Side-chain substitutions in a nanobody against dihydrofolate reductase

The target is dihydrofolate reductase from Pseudomonadota.

Target sequence: MIHLISAVGRSGQLGLDNKLPWHCPEDLKWFKEMTMGQVVVVGHNTAQTLPPLPGRWIHVMGRDQTCQEVIEAFPDLDIWIIGGAKTYAKWLPYVDRFHINVIDYDGPADTWMPALFADRTKEAVR

Starting nanobody, numbered sequentially along the chain: QVQLVESGGGLVQVGGSLRLSCVVSGSINDEYTIGWYRQAPGKRREMVADINDYGRAAYAGSVKGRFTISRDNAKKTSYLQMNNVKPEDTGVYYCRLFYSGEYWGQGTQVTVSS

All structures and outcomes here are predictions from a structural model, and none has been verified by measurement.

Design 1. When introduced into the starting binder, D50Y is predicted to impair binding. The binder's Asp50, in CDR2, only grazes Trp57 and Ile58 on a strand of the target. With tyrosine there, the model cannot place the binder reliably, so perhaps this site has too little room for a large ring. The starting design remains the current lead.

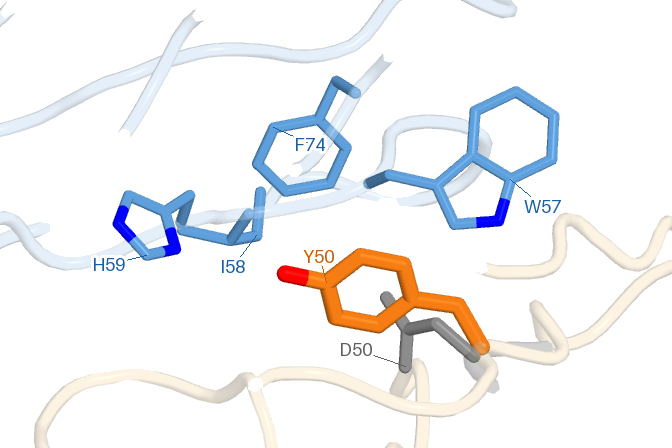
D50Y, with the variant laid onto the earlier pose near target Trp57, Ile58, His59 and Phe74, showing the old side chain in gray, the new one in orange and target residues in blue. Dashes in these pictures mark polar contacts in a single prediction; a bond that most other predictions lack is treated as absent in the text.

Design 2. The double substitution N52Y/S100M gives a predicted loss of affinity. In the current lead, Asn52 of CDR2 brushes target Gly55, Arg56 and Trp57, while Ser100 of CDR3 rests against target Pro52. The variant has no dependable binding arrangement. Both side chains grow at once, so we cannot assign the loss to either, and neither is kept.

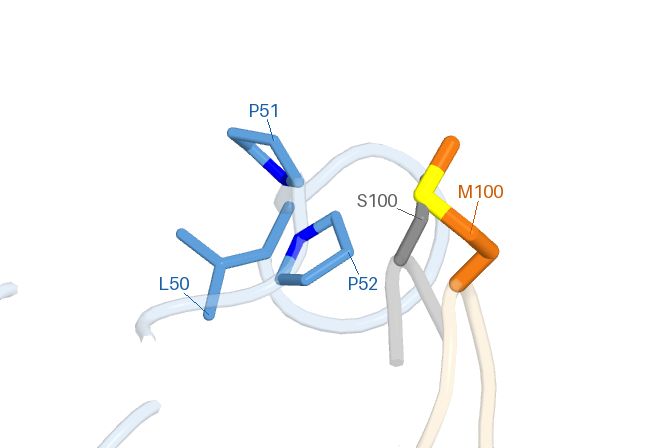
S100M beside target Leu50, Pro51 and Pro52.

Design 3. Benchmarked against the current lead, the Y54E variant ranks higher for predicted binding. The binder's Tyr54, in CDR2, lies against Gly55 in a target loop, and glutamate keeps that contact. The ring therefore seems dispensable, although the contacts do not explain why an acidic side chain does better. Y54E is carried forward in the new lead.

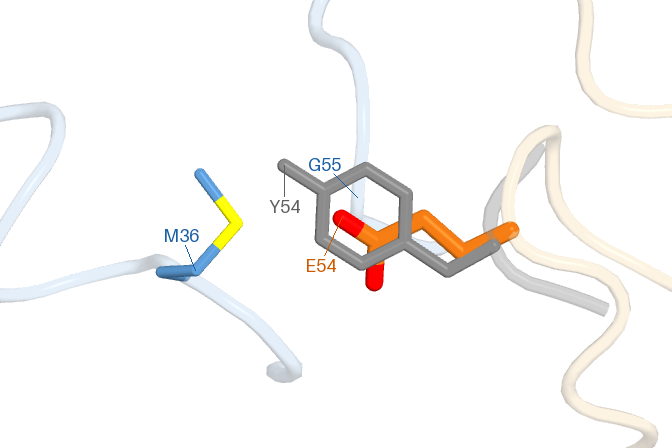
Y54E near target Met36 and Gly55.

Design 4. With R96L, the binder is expected to bind the target far less avidly. Arg96 of CDR3 forms a hydrogen bond to the backbone of target Ile58. Leucine is shorter and has no side-chain donor, and the variant's placement becomes uncertain. We infer that this bond to the strand is an important anchor. Arg96 stays.

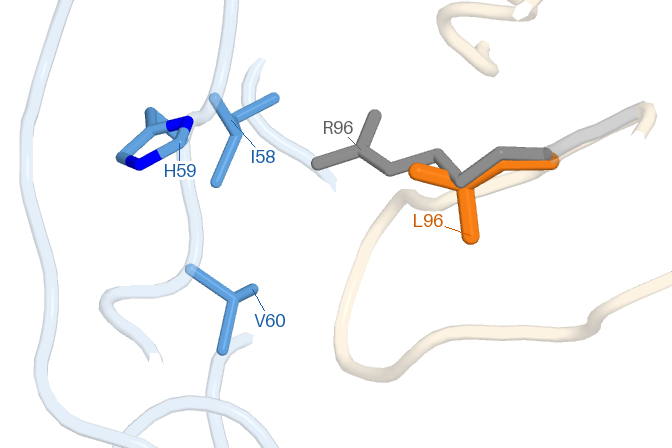
R96L, with the variant laid onto the earlier pose beside target Ile58, His59 and Val60.

Design 5. Introducing F98W has essentially no effect on predicted binding. Phe98 of CDR3 sits on a hydrophobic patch formed by target Leu50, Ile58 and Val60, and tryptophan covers the same residues. Elsewhere, binder Asp50 trades packing against target Trp57 for a hydrogen bond, and binder Arg56 and Ala58 reach target Leu77 and Phe74, respectively. Binder Thr33 loses its hydrogen bond to the backbone of target Arg56, and binder Asp53 leaves target Pro54. The patch appears to accept a larger ring, with gains and losses roughly cancelling. The current lead keeps phenylalanine.

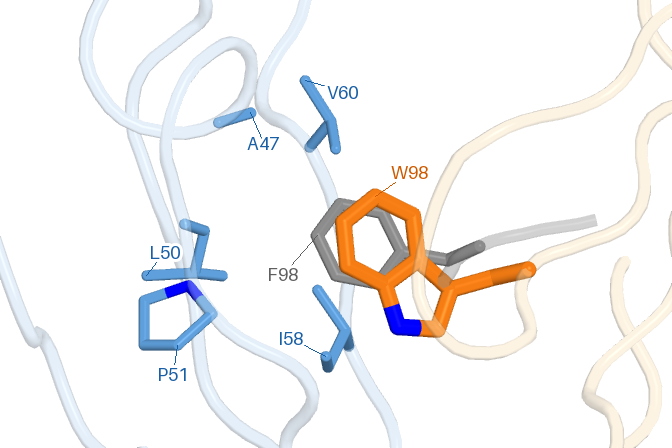
F98W among target Ala47, Leu50, Pro51, Ile58 and Val60.

Design 6. The N52F variant shows approximate parity in predicted affinity. Where the binder's asparagine only skims target Gly55, Arg56 and Trp57, phenylalanine packs against them, but the whole binder shifts. Its framework Arg44 swaps a salt bridge with target Glu69 for one with Asp64 and approaches the like-charged target Arg63. Binder Asp50 gains a hydrogen bond to target Trp57, while binder Thr33 loses its bond to the target backbone and binder Met47 leaves target Phe74. The added packing may be offset by this rearrangement, and N52F is not kept.

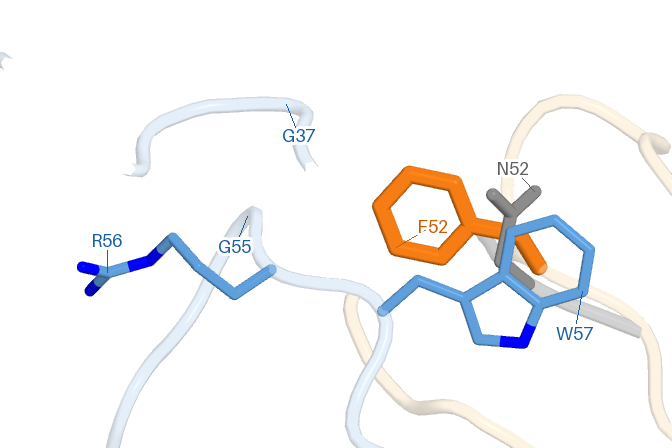
N52F near target Gly37, Gly55, Arg56 and Trp57, with the old binder laid onto the new pose.

Design 7. Compared with the current lead, the G101D variant ranks far lower for predicted binding. Gly101 of CDR3 lies just within reach of target Ala47 and Leu50. With aspartate, no convincing complex emerges. A charge beside these nonpolar residues is probably costly, and the loop may also need glycine's freedom of backbone conformation. Glycine is retained.

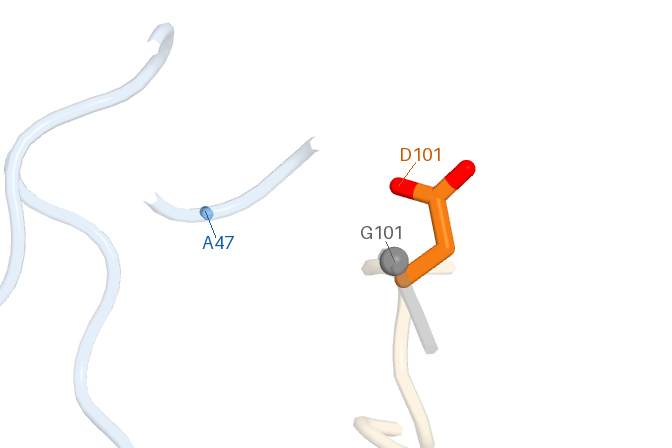
G101D beside target Ala47.

Design 8. With F98L, the model suggests that the binder binds much less avidly. The phenylalanine it replaces covers target Leu50, Ile58 and Val60, and with leucine the binder has no well-defined position. Hydrophobicity alone is evidently not enough. A short, branched side chain may fail to span a patch that both aromatic rings can cover. The current lead is unchanged.

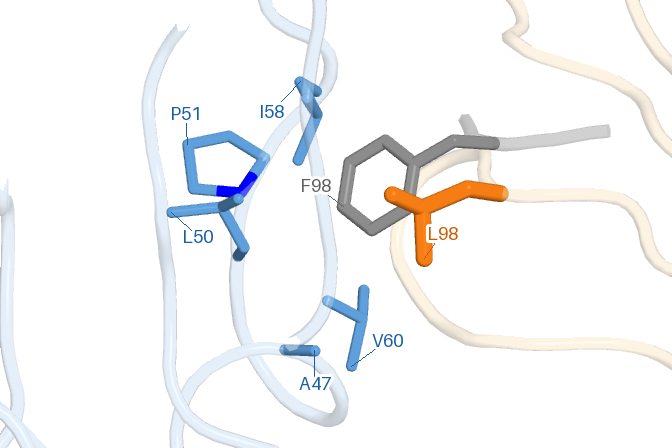
F98L among target Ala47, Leu50, Pro51, Ile58 and Val60.

Design 9. When introduced into the current lead, N52K is predicted to impair binding severely. The light contacts of binder Asn52 with target Gly55, Arg56 and Trp57 give way to an unreliable placement. Size alone is an unlikely cause, since phenylalanine is tolerated here. More plausibly, a positive charge is unwelcome so close to Trp57 and Arg56 of the target. Asn52 stays.

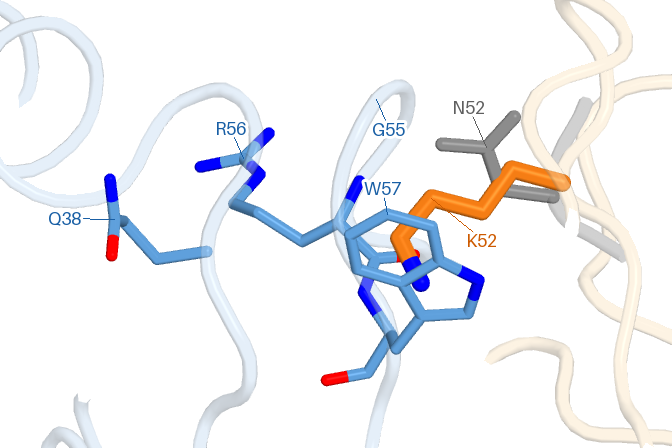
N52K, with the variant laid onto the earlier pose near target Gln38, Gly55, Arg56 and Trp57.

Design 10. The R56Y variant gives a predicted loss of affinity. The binder's Arg56, in CDR2, lies against target Trp57 and also hydrogen-bonds to it through its own backbone. Tyrosine leaves the model unsure where the binder sits. A long, flexible, positive side chain can lie along an indole ring, and a rigid phenol may be a poor replacement. The substitution is dropped.

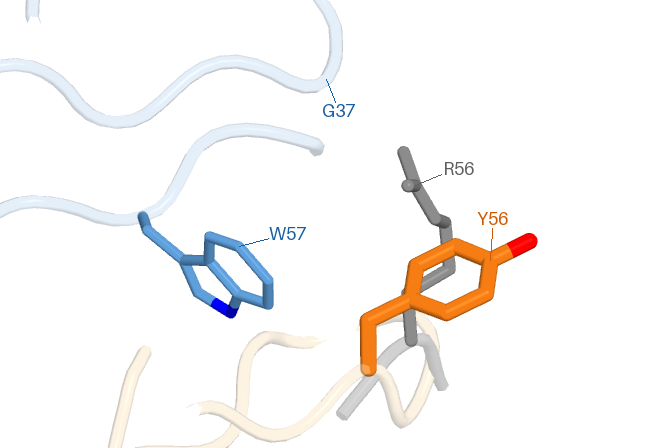
R56Y near target Gly37 and Trp57.

Design 11. Set against the current lead, the F98M variant ranks lower for predicted binding. Methionine retains phenylalanine's contacts with target Leu50, Ile58 and Val60 and adds Ala47. Its length may explain why it suffers less than leucine, but a flexible chain probably packs less firmly than a flat ring. Touching more residues does not guarantee a better fit, and Phe98 remains.

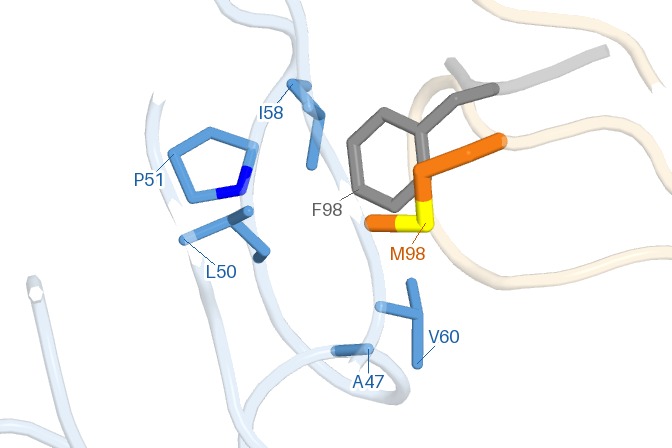
F98M among target Ala47, Leu50, Pro51, Ile58 and Val60.

Design 12. With S100F, the binder is expected to bind the target more avidly. In the current lead, Ser100 of CDR3 makes only glancing contact with target Leu50 and Pro52. Phenylalanine packs against target Pro51 and Pro52, and the neighbouring binder Phe98 now reaches target Ala47. Aromatic faces pair well with proline rings, which plausibly outweighs the loss of the hydrogen bond from binder Thr33 to the backbone of target Arg56. S100F joins Y54E in the new lead.

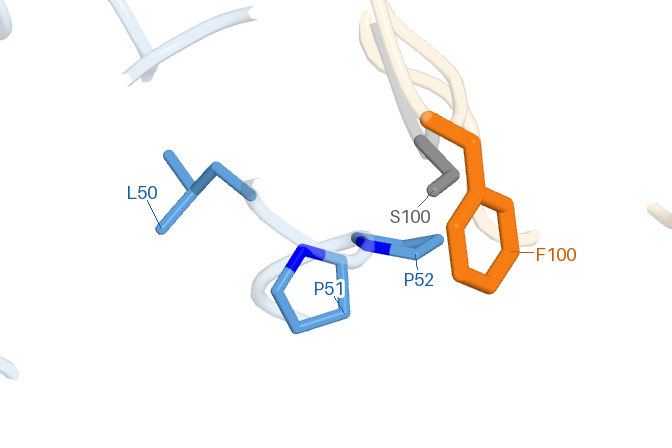
S100F beside target Leu50, Pro51 and Pro52.

Design 13. Introducing F98D is predicted to impair binding greatly. The binder's Phe98 now covers target Ala47, Leu50, Ile58 and Val60, and the aspartate variant cannot be positioned with confidence. It removes the ring and offers a charge to a nonpolar surface, probably paying to shed water with little in return. The current lead stands.

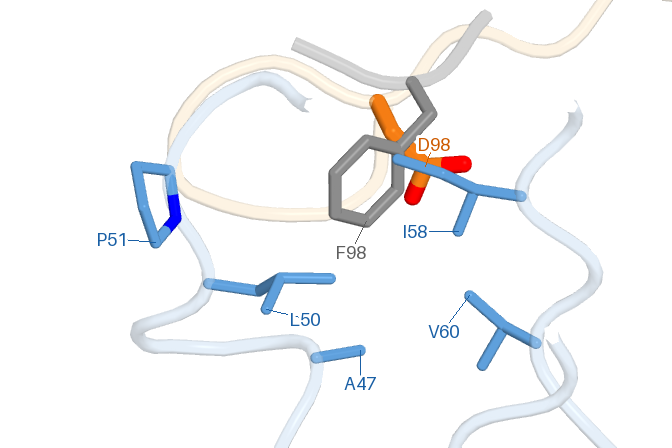
F98D among target Ala47, Leu50, Pro51, Ile58 and Val60.

Design 14. The T33N variant gives a predicted gain in affinity. In the current lead, Thr33 of CDR1 sits at the fringe of target Arg56, Trp57 and Ile58. Asparagine forms a hydrogen bond to the backbone of target Arg56, restoring the link lost in design 12. Its amide extends farther than threonine's hydroxyl, which likely lets it bridge the gap. T33N is carried forward.

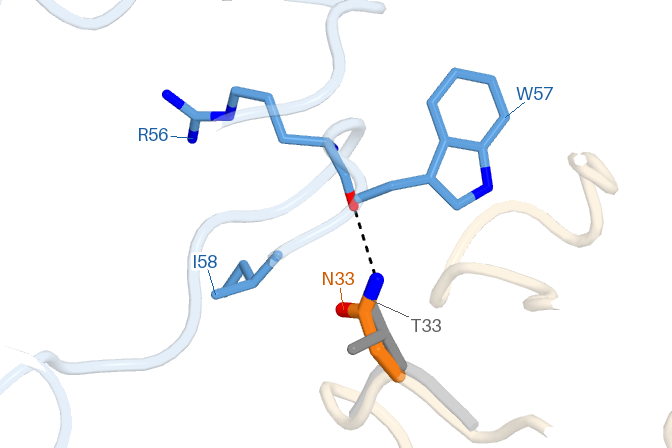
T33N beside target Arg56, Trp57 and Ile58.

Design 15. Benchmarked against the current lead, the E31L/A57G variant ranks higher for predicted binding. In CDR1, leucine takes over glutamate's contact with target Pro52. In CDR2, glycine is as marginal a neighbour of target Trp57 as alanine was. The binder's framework also gains packing, with Tyr37 against target His59 and Lys64 against target Asp76. Leucine may suit the nonpolar proline, and glycine may help CDR2 settle, but we cannot separate their effects. Both enter the new lead.

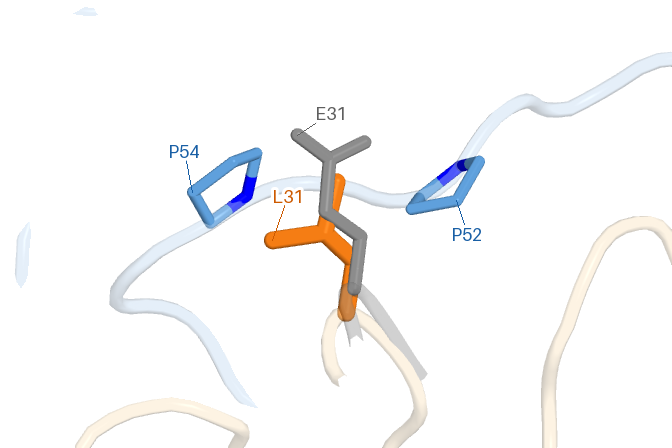
E31L near target Pro52 and Pro54.

Design 16. With R56K, the binder is expected to bind about as well as before. Lysine preserves the packing and backbone hydrogen bond between this binder position and target Trp57, but loses arginine's hydrogen bond to the backbone of target Gly55. Taken with R56Y, this suggests that a long, positive side chain matters more than that particular bond. The current lead keeps arginine.

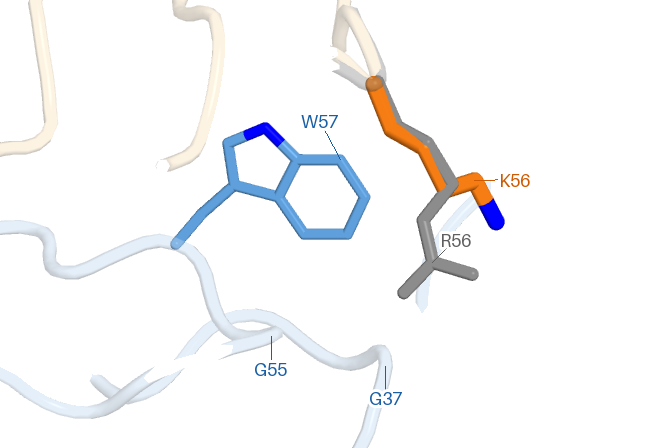
R56K near target Gly37, Gly55 and Trp57.

Design 17. When introduced into the current lead, I51W is predicted to impair binding. At this CDR2 position, neither isoleucine nor tryptophan does more than graze target Trp57. Elsewhere, binder Tyr32 gains packing against target Pro52 and Pro54, and binder Asn33 gains a hydrogen bond to the backbone of target Leu53. However, binder Leu31 leaves target Pro52, and binder Tyr37 loses both its hydrogen bond and its packing with target His59. The bulky ring probably acts indirectly, by reshaping the binder. Ile51 stays.

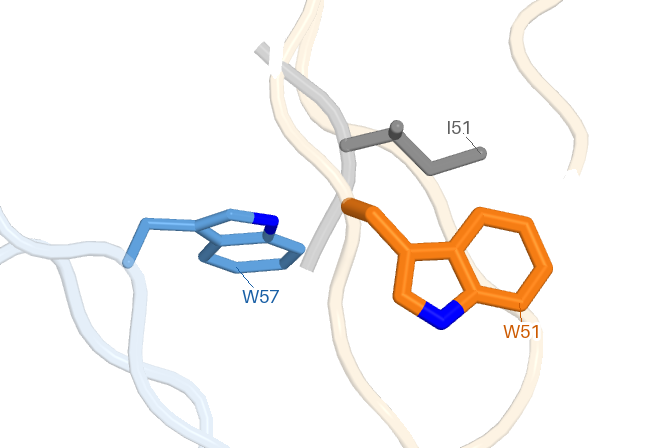
I51W beside target Trp57.

Design 18. The Y99H variant shows approximate parity in predicted affinity. Tyr99 of CDR3 packs against target Pro52, which histidine only just reaches. The looser contact seems to cost little, perhaps because binder Leu31 and Phe100 also cover that proline in the current lead. Y99H is not adopted.

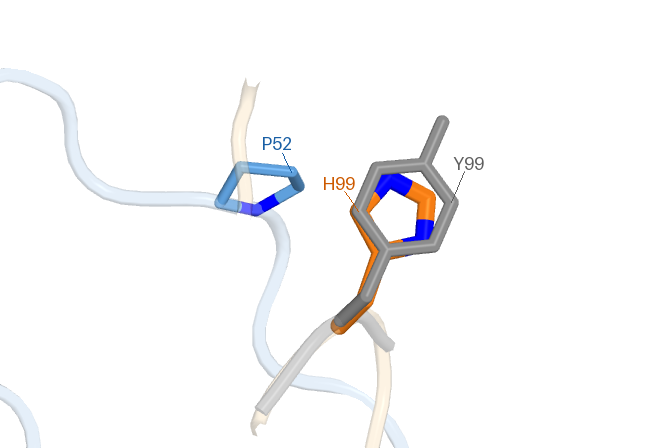
Y99H beside target Pro52.

The best design overall is design 15, which carries E31L/T33N/Y54E/A57G/S100F. Its predicted binding is far better than that of the starting nanobody, and its interface is modelled with confidence.

Final sequence: QVQLVESGGGLVQVGGSLRLSCVVSGSINDLYNIGWYRQAPGKRREMVADINDEGRGAYAGSVKGRFTISRDNAKKTSYLQMNNVKPEDTGVYYCRLFYFGEYWGQGTQVTVSS

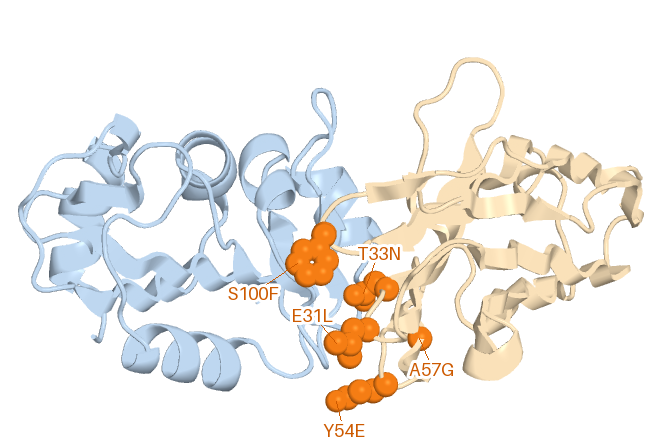
The whole final complex, with the target in pale blue, the binder in pale orange and the side chains that differ from the start as orange spheres.

What does this target want from a binder? The predictions favor an aromatic ring at binder position 98, over the hydrophobic patch of target Ala47, Leu50, Ile58 and Val60. Phenylalanine and tryptophan both serve, whereas methionine falls short and leucine and aspartate fall far short. They also favor phenylalanine at binder position 100, against target Pro51 and Pro52, while position 99 accepts tyrosine or histidine.

Along the target's strand and the loop leading into it, the predictions favor side chains that can hydrogen-bond to the backbone: binder Arg96 to target Ile58, and binder Asn33 to target Arg56. Binder position 56 suits arginine or lysine against target Trp57. Glutamate is preferred to tyrosine at binder position 54, and binder Leu31 and Gly57 are supported only as a pair. The framework adds modelled contacts whose individual worth is untested, including Tyr37 with target His59, Met47 with target Ala73 and Phe74, and salt bridges from Arg44 and Lys64 to target Glu69 and Asp76, respectively.

On the binder, the predictions argue against tyrosine at positions 50 and 56, tryptophan at 51, lysine at 52, leucine at 96, aspartate at 101 and the N52Y/S100M pair. They favor aromatic bulk where it meets the target's hydrophobic patch and prolines, with the polar links to its backbone kept in place.